Scientist: The site on this bacterial cysteine methyltransferase mixes glutamates and small, greasy side chains on helices with an arginine and exposed backbone on loops. How does a nanobody satisfy charges of both signs while covering the nonpolar surface between them?

The target sequence is: MEDPREAVRAVAATIRPGQVMTYGEIAVETGLHPRQVGRHVAALEDIPWWRIVRADGTPATCHGGTAPSLLAQEHVPFRGRRVDLRALASTPDPGRSPGGTA

The starting nanobody is: QVKLEESGGGLVQAGGSLRLSCAASGSPISRFNVGWFRQAPGKEREFVADIQRIRGYTYYADSVKGRFTIYRDNYKNTVYLQMNSLKPEDTAVYYCNALLIRLLVHYWGQGTQVTVSS

The predicted pose of the binder on its target:
């Protein structure tokens, strides 16, 4: 893929409701540096930008700070003001909390 | 390139269970977003479920939530679809799809028939 912005668009488009990716994860998928990913994400209007978070789970602050509300509507788990990335990494089926170990 | 082979389809009574398998060769299945789609005669192919390469996220069509479970076994290079509480409406050919995200290339299996009798 020769167009870096289109590569970022393609990877971001795979993020479904209730899921997130970090800028670093998109960078790995596209072969770009994370700063390049950040610039391209900021420039794209037609992607699920609220599903892209920092490595520590910090949501985007653009669009009037609406990302936390959009993520909450999609049932994304939070720890404080940050997405709980560890809870998402261990979810094996729909509707089940990662903290529900036997 | 990856090649996908579906198996596990068949005839089952309503309320029964089946497990479909999508076995990959030529590449590790963990490199792909892998999903199941189904197509009934005369209808368009519809999404059923997928499992993402990143974080192993799973996602389900509303019509199968709570009844179907997708999971991946990297050792066996296979993605499974456990189908419980089957209904006649689930009757279709089920296709496995592997998406190589970076290149936007889809690889499809040949399909496996699932028939649910009332």
């Amino acid at each position: 893929m020769e167009d870096p912005r289109e590569a970022v668009r393609a990877v971001a488009a795979t993020i479904r409701p209730g899921q997130v990716m970090t800028y670093g994860e998109i960078a790995v998928e596209t072969g770009l540096h994370p700063r390049q990913v950040g610039r391209h994400v900021a420039a794209l209007e037609d992607i699920p930008w609220w599903r892209i978070v920092r490595a520590d789970g910090t949501p985007a602050t653009c669009h009037g700070g609406t990302a936390p509300s959009l993520l909450a509507q999609e049932h994304v788990p939070f720890r404080g003001r940050r997405v709980d990335l560890r809870a998402l990494a261990s979810t094996p089926d729909p509707g089940r909390s990662p903290g529900g170990t036997a | 390139q990856v090649k996908l082979e579906e198996s596990g389809g068949g005839l089952v009574q309503a309320g029964g269970s089946l497990r479909l398998s999508c076995a990959a060769s030529g590449s590790p299945i963990s490199r792909f977003n892998v999903g199941w789609f189904r197509q009934a005669p005369g209808k368009e192919r519809e999404f059923v479920a997928d499992i993402q390469r990143i974080r192993g996220y799973t996602y389900y069509a509303d019509s199968v939530k709570g009844r179907f479970t997708i999971y991946r076994d990297n050792y066996k290079n296979t993605v499974y679809l456990q189908m419980n509480s089957l209904k006649p409406e689930d009757t279709a050919v089920y296709y496995c799809n592997a998406l190589l995200i970076r290149l936007l290339v889809h690889y499809w299996g040949q399909g496996t028939q699932v028939t649910v009798s009332s």

Colleague: The structures and binding outcomes here all come from computation, with nothing measured at the bench. Numbering is sequential along each chain, with no antibody scheme, and each variant is built on and compared with the incumbent, the best design so far.

Scientist: What happens with R55Y in CDR2 and R102Y in CDR3?

Colleague: Predicted affinity decreases sharply. R55 forms a salt bridge with the target's E25 and hydrogen-bonds to the backbone of its L85, while R102 only grazes the target. The variant has no reliable pose. Losing the charge at 55 is a plausible cause, but the two changes can't be separated here.

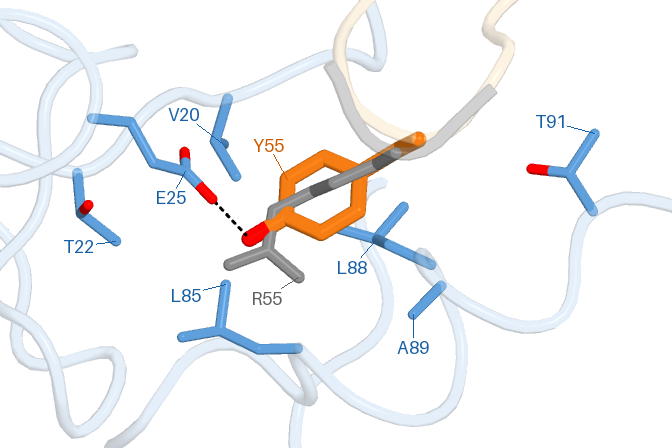
R55Y is shown near the target's E25 and L85, with the old side chain gray, the new one orange and target residues blue. In every panel, a dashed line is a polar contact in that particular model; the discussion ignores those that don't recur across predictions.

Scientist: How about R55I with L99Y in CDR3?

Colleague: This pair is also predicted to bind far more weakly. Isoleucine can supply neither arginine's charge nor its side-chain hydrogen bonds, and L99 originally just brushes the target's T14. With no dependable pose, neither change can be singled out.

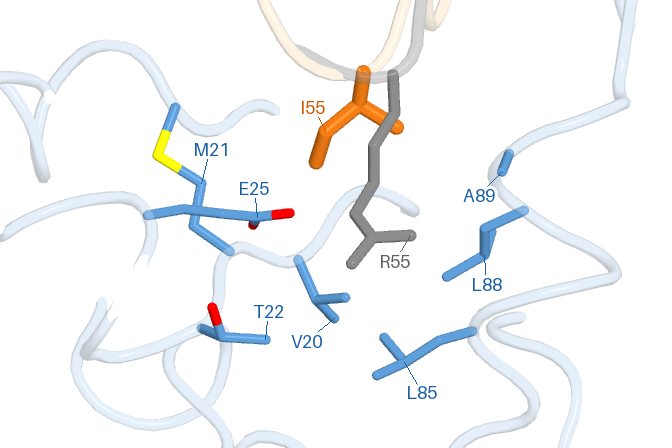
R55I is laid onto the earlier design's pose, near the target's E25 and L85.

Scientist: And Q52N with Y59W, both in CDR2?

Colleague: Predicted binding is improved, and this becomes the incumbent. Q52 hydrogen-bonds to the backbone of the target's T14, and the shorter asparagine also bonds to that residue. Tryptophan lies against the target's R16 and P17 as tyrosine does, but offers a broader ring. The pose shifts, bringing R55 closer against the target's E25 and loosening F47 and D50 against its R16. Either change could be responsible for the gain.

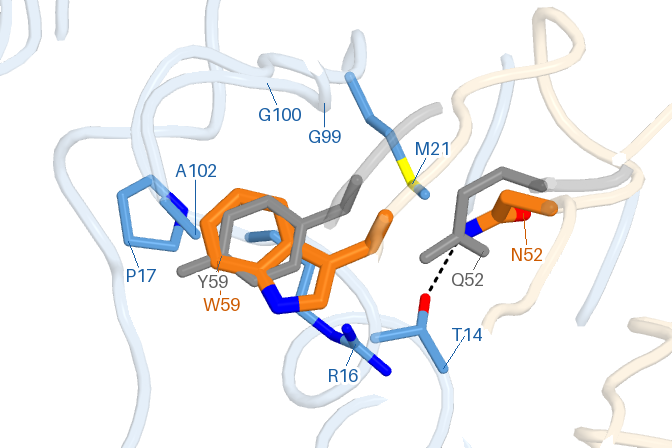
Y59W and Q52N are shown with the target's T14, R16 and P17.

Scientist: What does R55Y do by itself?

Colleague: It is predicted to be strongly deleterious. The arginine pairs with the target's E25 and reaches the L85 backbone, whereas tyrosine yields no trustworthy pose. This change alone is enough for the loss, suggesting that the pocket needs a long, positive hydrogen-bond donor.

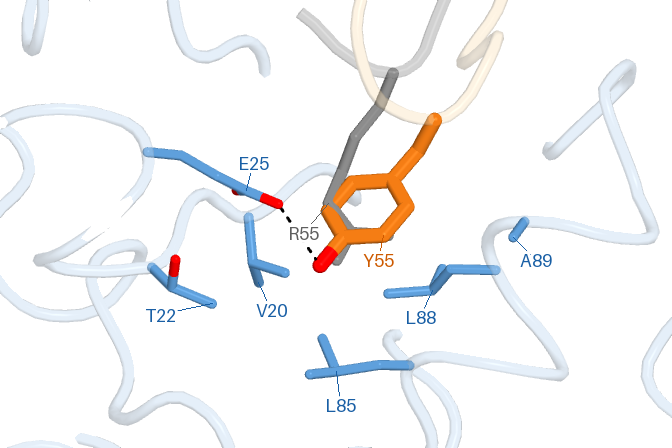
R55Y is shown among the target's V20, E25, L85 and L88.

Scientist: Suppose CDR2 takes R53N and W59Y together.

Colleague: Predicted binding is reduced. The salt bridge from R53 to the target's E29 becomes a neutral hydrogen bond, and Y59 keeps the target's R16 but loses P17. The shifted pose adds contacts, including a salt bridge from R102 to the target's E2, but these apparently don't compensate.

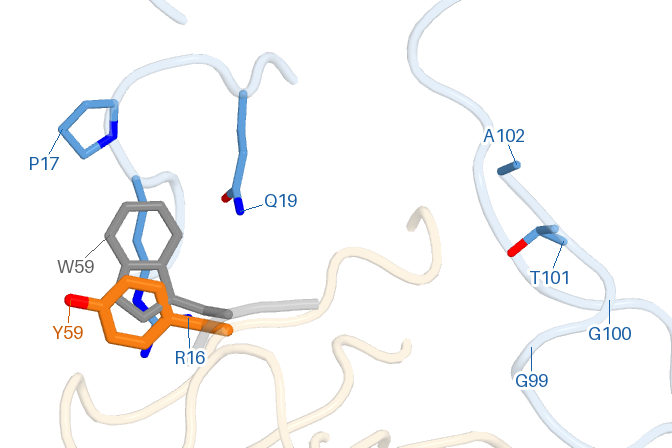
W59Y is shown beside the target's R16, P17 and Q19.

Scientist: What about R53H alone?

Colleague: Predicted binding is essentially unchanged, so the incumbent stays. Histidine hydrogen-bonds to the target's E29 in place of the salt bridge. As the pose adjusts, R55 meets the target's M21 and N52 loses its bond to T14. A polar partner for E29 seems adequate, even without a full charge.

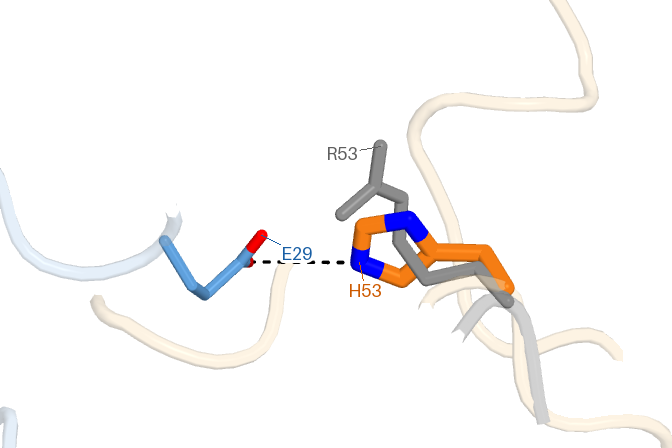
R53H is shown beside the target's E29.

Scientist: How does D50L in CDR2 fare?

Colleague: It is expected to reduce affinity greatly. D50 forms a salt bridge with the target's R16, and with leucine no convincing pose emerges. Leucine is similar in size but nonpolar, so it probably leaves that arginine without a countercharge.

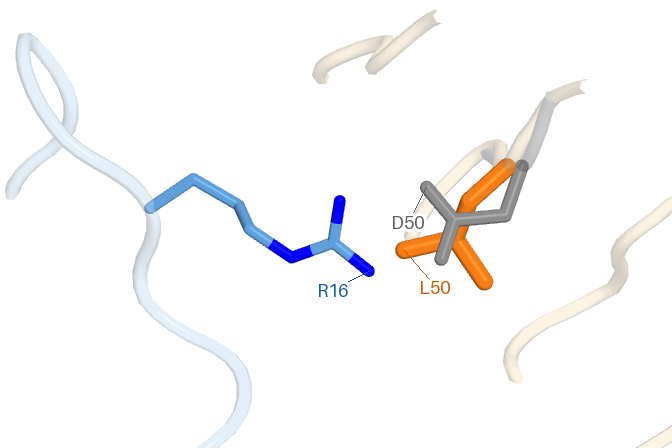
D50L is laid onto the earlier design's pose, next to the target's R16.

Scientist: And Y57I, further along that loop?

Colleague: Predicted affinity falls steeply. Y57 rests against the target's Q19 and V20 and hydrogen-bonds to the V20 backbone. The variant's placement is too uncertain to interpret, but isoleucine lacks both the flat ring and the hydroxyl, and either could matter.

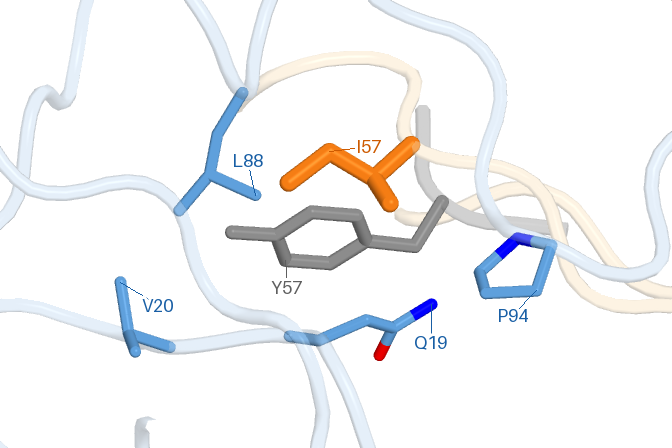
Y57I is shown near the target's Q19, V20 and L88.

Scientist: What comes of G56L in CDR2 with I101P in CDR3?

Colleague: The variant is predicted to bind more weakly. I101 covers the target's A10, V11 and T14, which proline only skims. Position 56 stays marginal, grazing the target's S90 instead of T91, and the shifted pose loses N52's hydrogen bond. Poorer nonpolar cover could explain it, as could altered loop shape from either change.

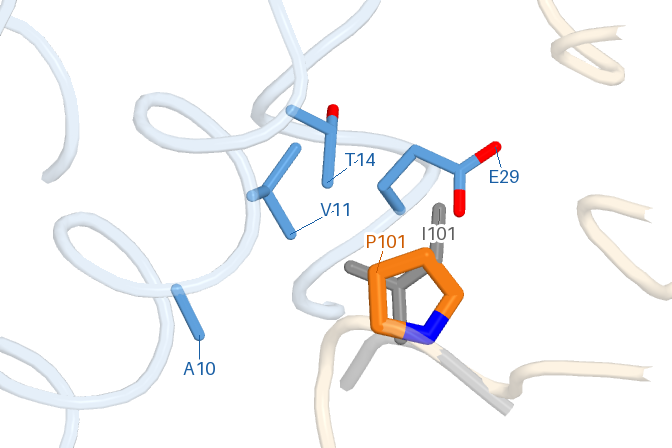
I101P is shown with the target's A10, V11, T14 and E29.

Scientist: What does R102T do in CDR3?

Colleague: Predicted affinity increases, making this the incumbent. R102 lies against the target's T30, while threonine, in a shifted pose, nestles against A7, E29 and T30. A compact side chain seems to fit between these helical residues better than a long one, even with a glutamate nearby.

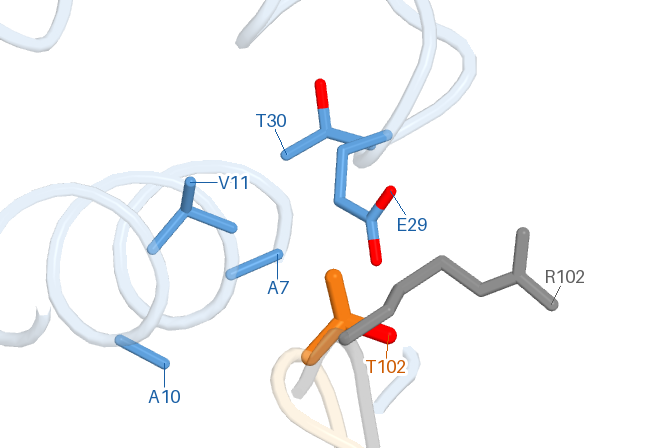
R102T is shown with the target's A7, E29 and T30.

Scientist: And W59Q?

Colleague: That is predicted to be highly deleterious. Glutamine still touches the target's R16 and even hydrogen-bonds to it, but the pose moves and the contact with P17 disappears. The new bond appears to be a poor exchange for a broad ring spanning arginine and proline.

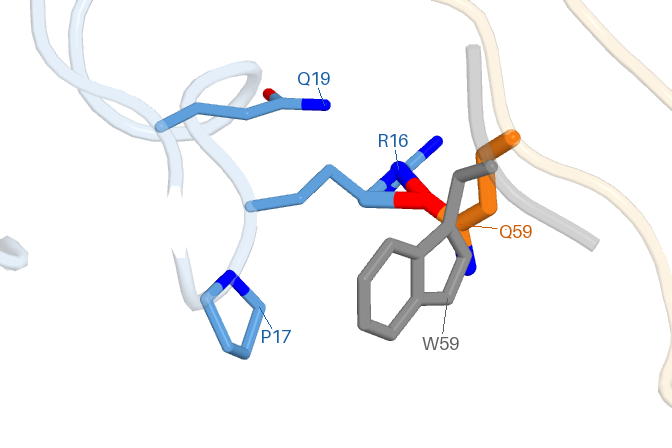
W59Q is shown beside the target's R16, P17 and Q19.

Scientist: What about L103E in CDR3?

Colleague: It is predicted to be neutral, and isn't kept. Leucine leans on the target's M1, which glutamate hardly reaches in the adjusted pose. That contact at the chain's tip probably contributes little.

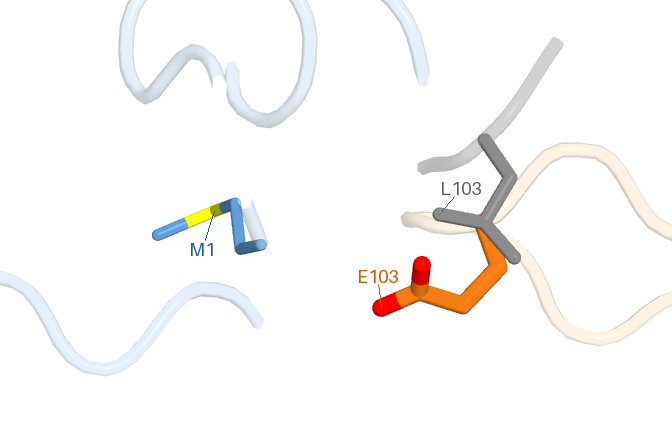
L103E is shown near the target's M1.

Scientist: Suppose Y57L comes with L103I.

Colleague: Predicted binding is greatly reduced. L57 keeps the target's Q19 but loses V20, including the backbone hydrogen bond, while position 103 moves from the target's M1 to E2. The shift also costs N52 its hydrogen bond and rearranges the CDR3 contacts. The result echoes Y57I, though L103I may contribute.

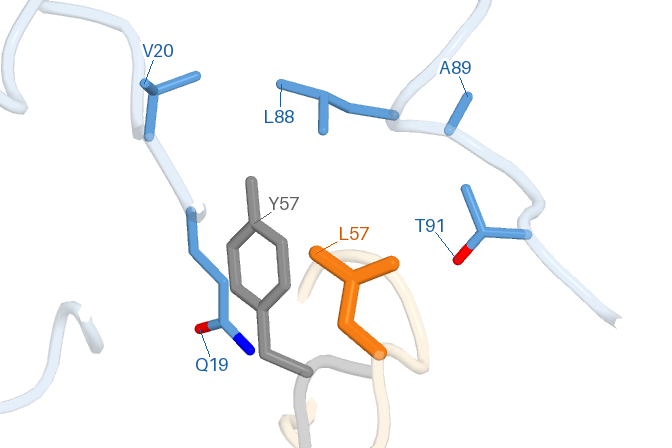
Y57L is shown with the target's Q19, V20 and L88.

Scientist: What happens with W59Y on its own?

Colleague: It is expected to reduce affinity substantially. Tyrosine still meets the target's R16 and P17, and F47 and I101 even gain contacts, so the contacts don't explain the loss. It does isolate a predicted preference for tryptophan in this incumbent, perhaps for its larger surface.

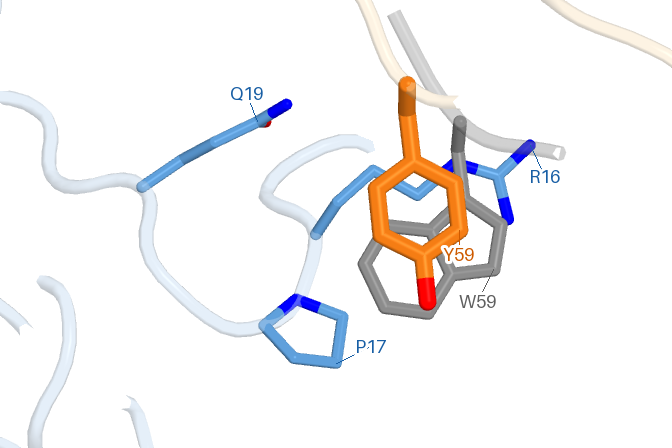
W59Y is shown with the target's R16, P17 and Q19.

Scientist: And R53K?

Colleague: The variant is predicted to bind more tightly and takes over as incumbent. Lysine keeps both the close contact and the salt bridge with the target's E29, and T58 gains a backbone hydrogen bond to the target's Q19. The slimmer side chain may let CDR2 settle better, though the contacts at 53 reveal no difference.

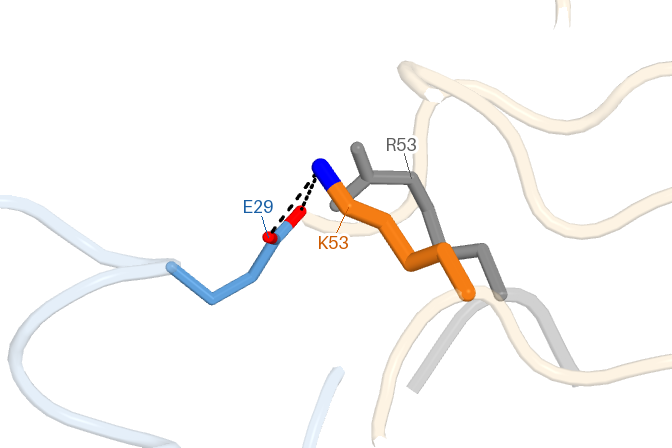
R53K is shown beside the target's E29.

Scientist: How does L103P fare?

Colleague: Predicted affinity decreases markedly. Both leucine and proline merely brush the target's E2, but the pose shifts and T102 loses the target's E29. Since glutamate is tolerated here, the likely trouble is proline constraining the CDR3 backbone.

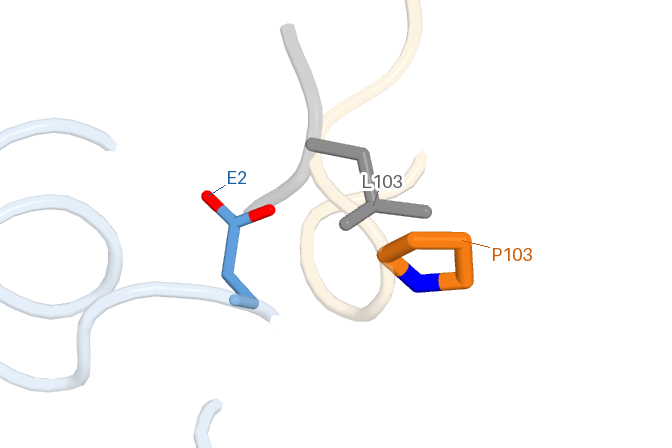
L103P is shown near the target's E2.

Scientist: What about its neighbour, with L104I?

Colleague: Predicted binding is about the same, so the incumbent stands. Both isomers sit against the target's A10, which seems to accept either branching pattern.

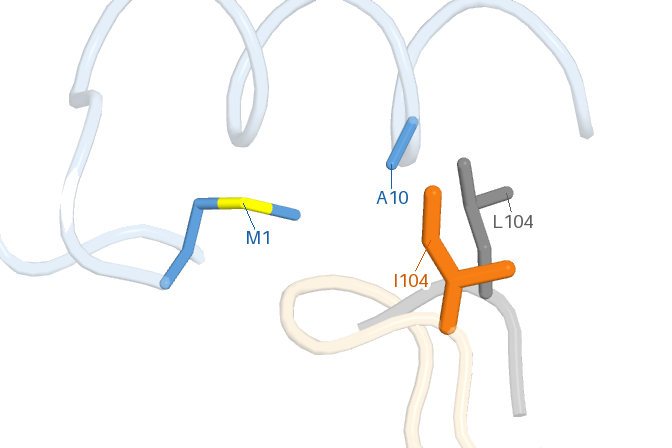
L104I is shown with the target's M1 and A10.

Scientist: And N52F in CDR2?

Colleague: It is predicted to bind much more weakly. Phenylalanine presses against the target's T14 instead of hydrogen-bonding to it. In the shifted pose, I54 loses the target's E29, and R55 trades its bond to the L85 backbone for one to V20. R53H loses the T14 bond harmlessly, so bulk displacing the loop is the likelier cause.

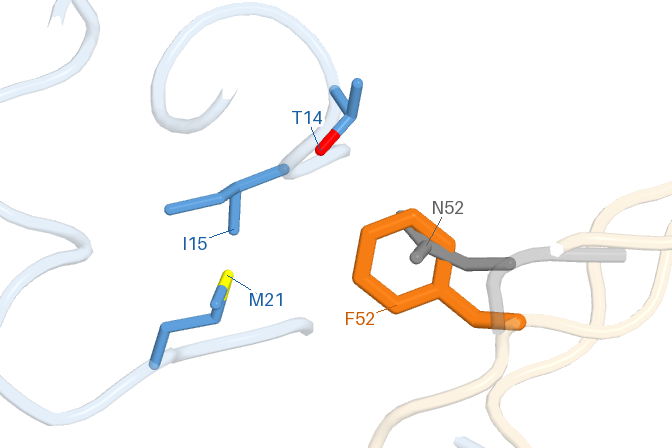
N52F is shown among the target's T14, I15 and M21.

Scientist: What does G56R with L103N do?

Colleague: Predicted binding is sharply reduced. G56 makes a backbone hydrogen bond to the target's T91, whereas arginine only grazes P94. N103 gains a hydrogen bond to the target's E2 and I101 rearranges, but T58 loses its bond to the target's Q19 and T102 loses A7. Glycine may permit a backbone shape that larger residues disturb, although neither variant at 56 isolates it.

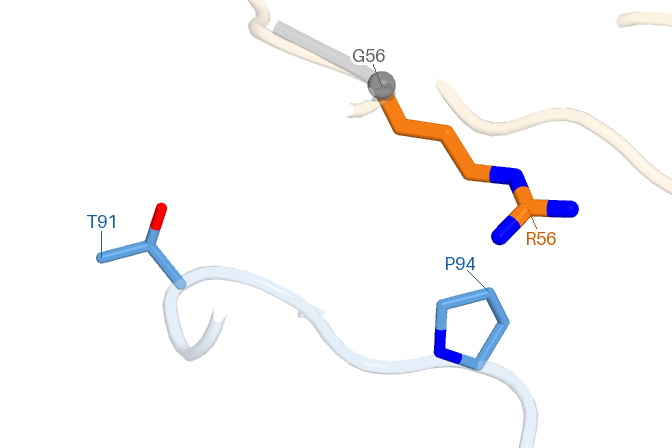
G56R is shown near the target's T91 and P94.

Scientist: Which design comes out best overall?

Colleague: The one carrying Q52N, R53K, Y59W and R102T. It is predicted to bind far more tightly than the start, with a confidently modelled interface.

Its sequence is: QVKLEESGGGLVQAGGSLRLSCAASGSPISRFNVGWFRQAPGKEREFVADINKIRGYTWYADSVKGRFTIYRDNYKNTVYLQMNSLKPEDTAVYYCNALLITLLVHYWGQGTQVTVSS

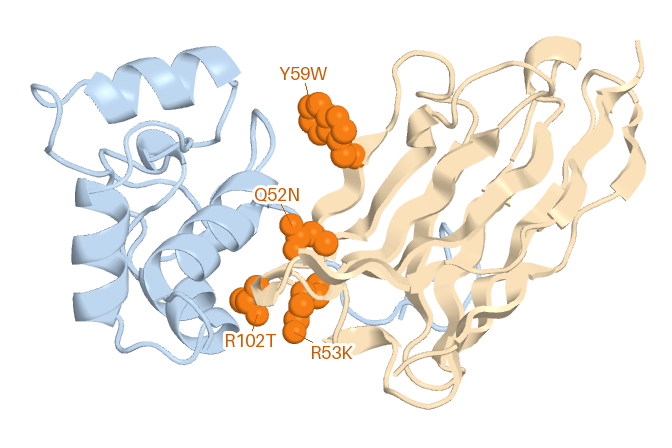
The final complex shows the target in pale blue, the binder in pale orange and the side chains that differ from the start as orange spheres.

Scientist: So what does this target want from a binder?

Colleague: The predictions favor an interface carried mainly by CDR2, with D50 opposite the target's R16 and R55 reaching its E25 and the L85 backbone. They favor Y57 against the target's Q19 and V20, and tryptophan at 59 across its R16 and P17. Lysine at 53 suits the target's E29 best, although that charge appears negotiable. A small polar residue fits at 52, and glycine is the cautious choice at 56. I54 covers the target's M21, E25 and E29, but no variant tests it.

In CDR3, they favor compact threonine at 102, with aliphatic residues at 101 and 104 over the target's helix around A10. They argue against removing the charges at 50 and 55, replacing the ring at 57, shrinking 59, crowding 52, or putting proline at 103 and possibly at 101.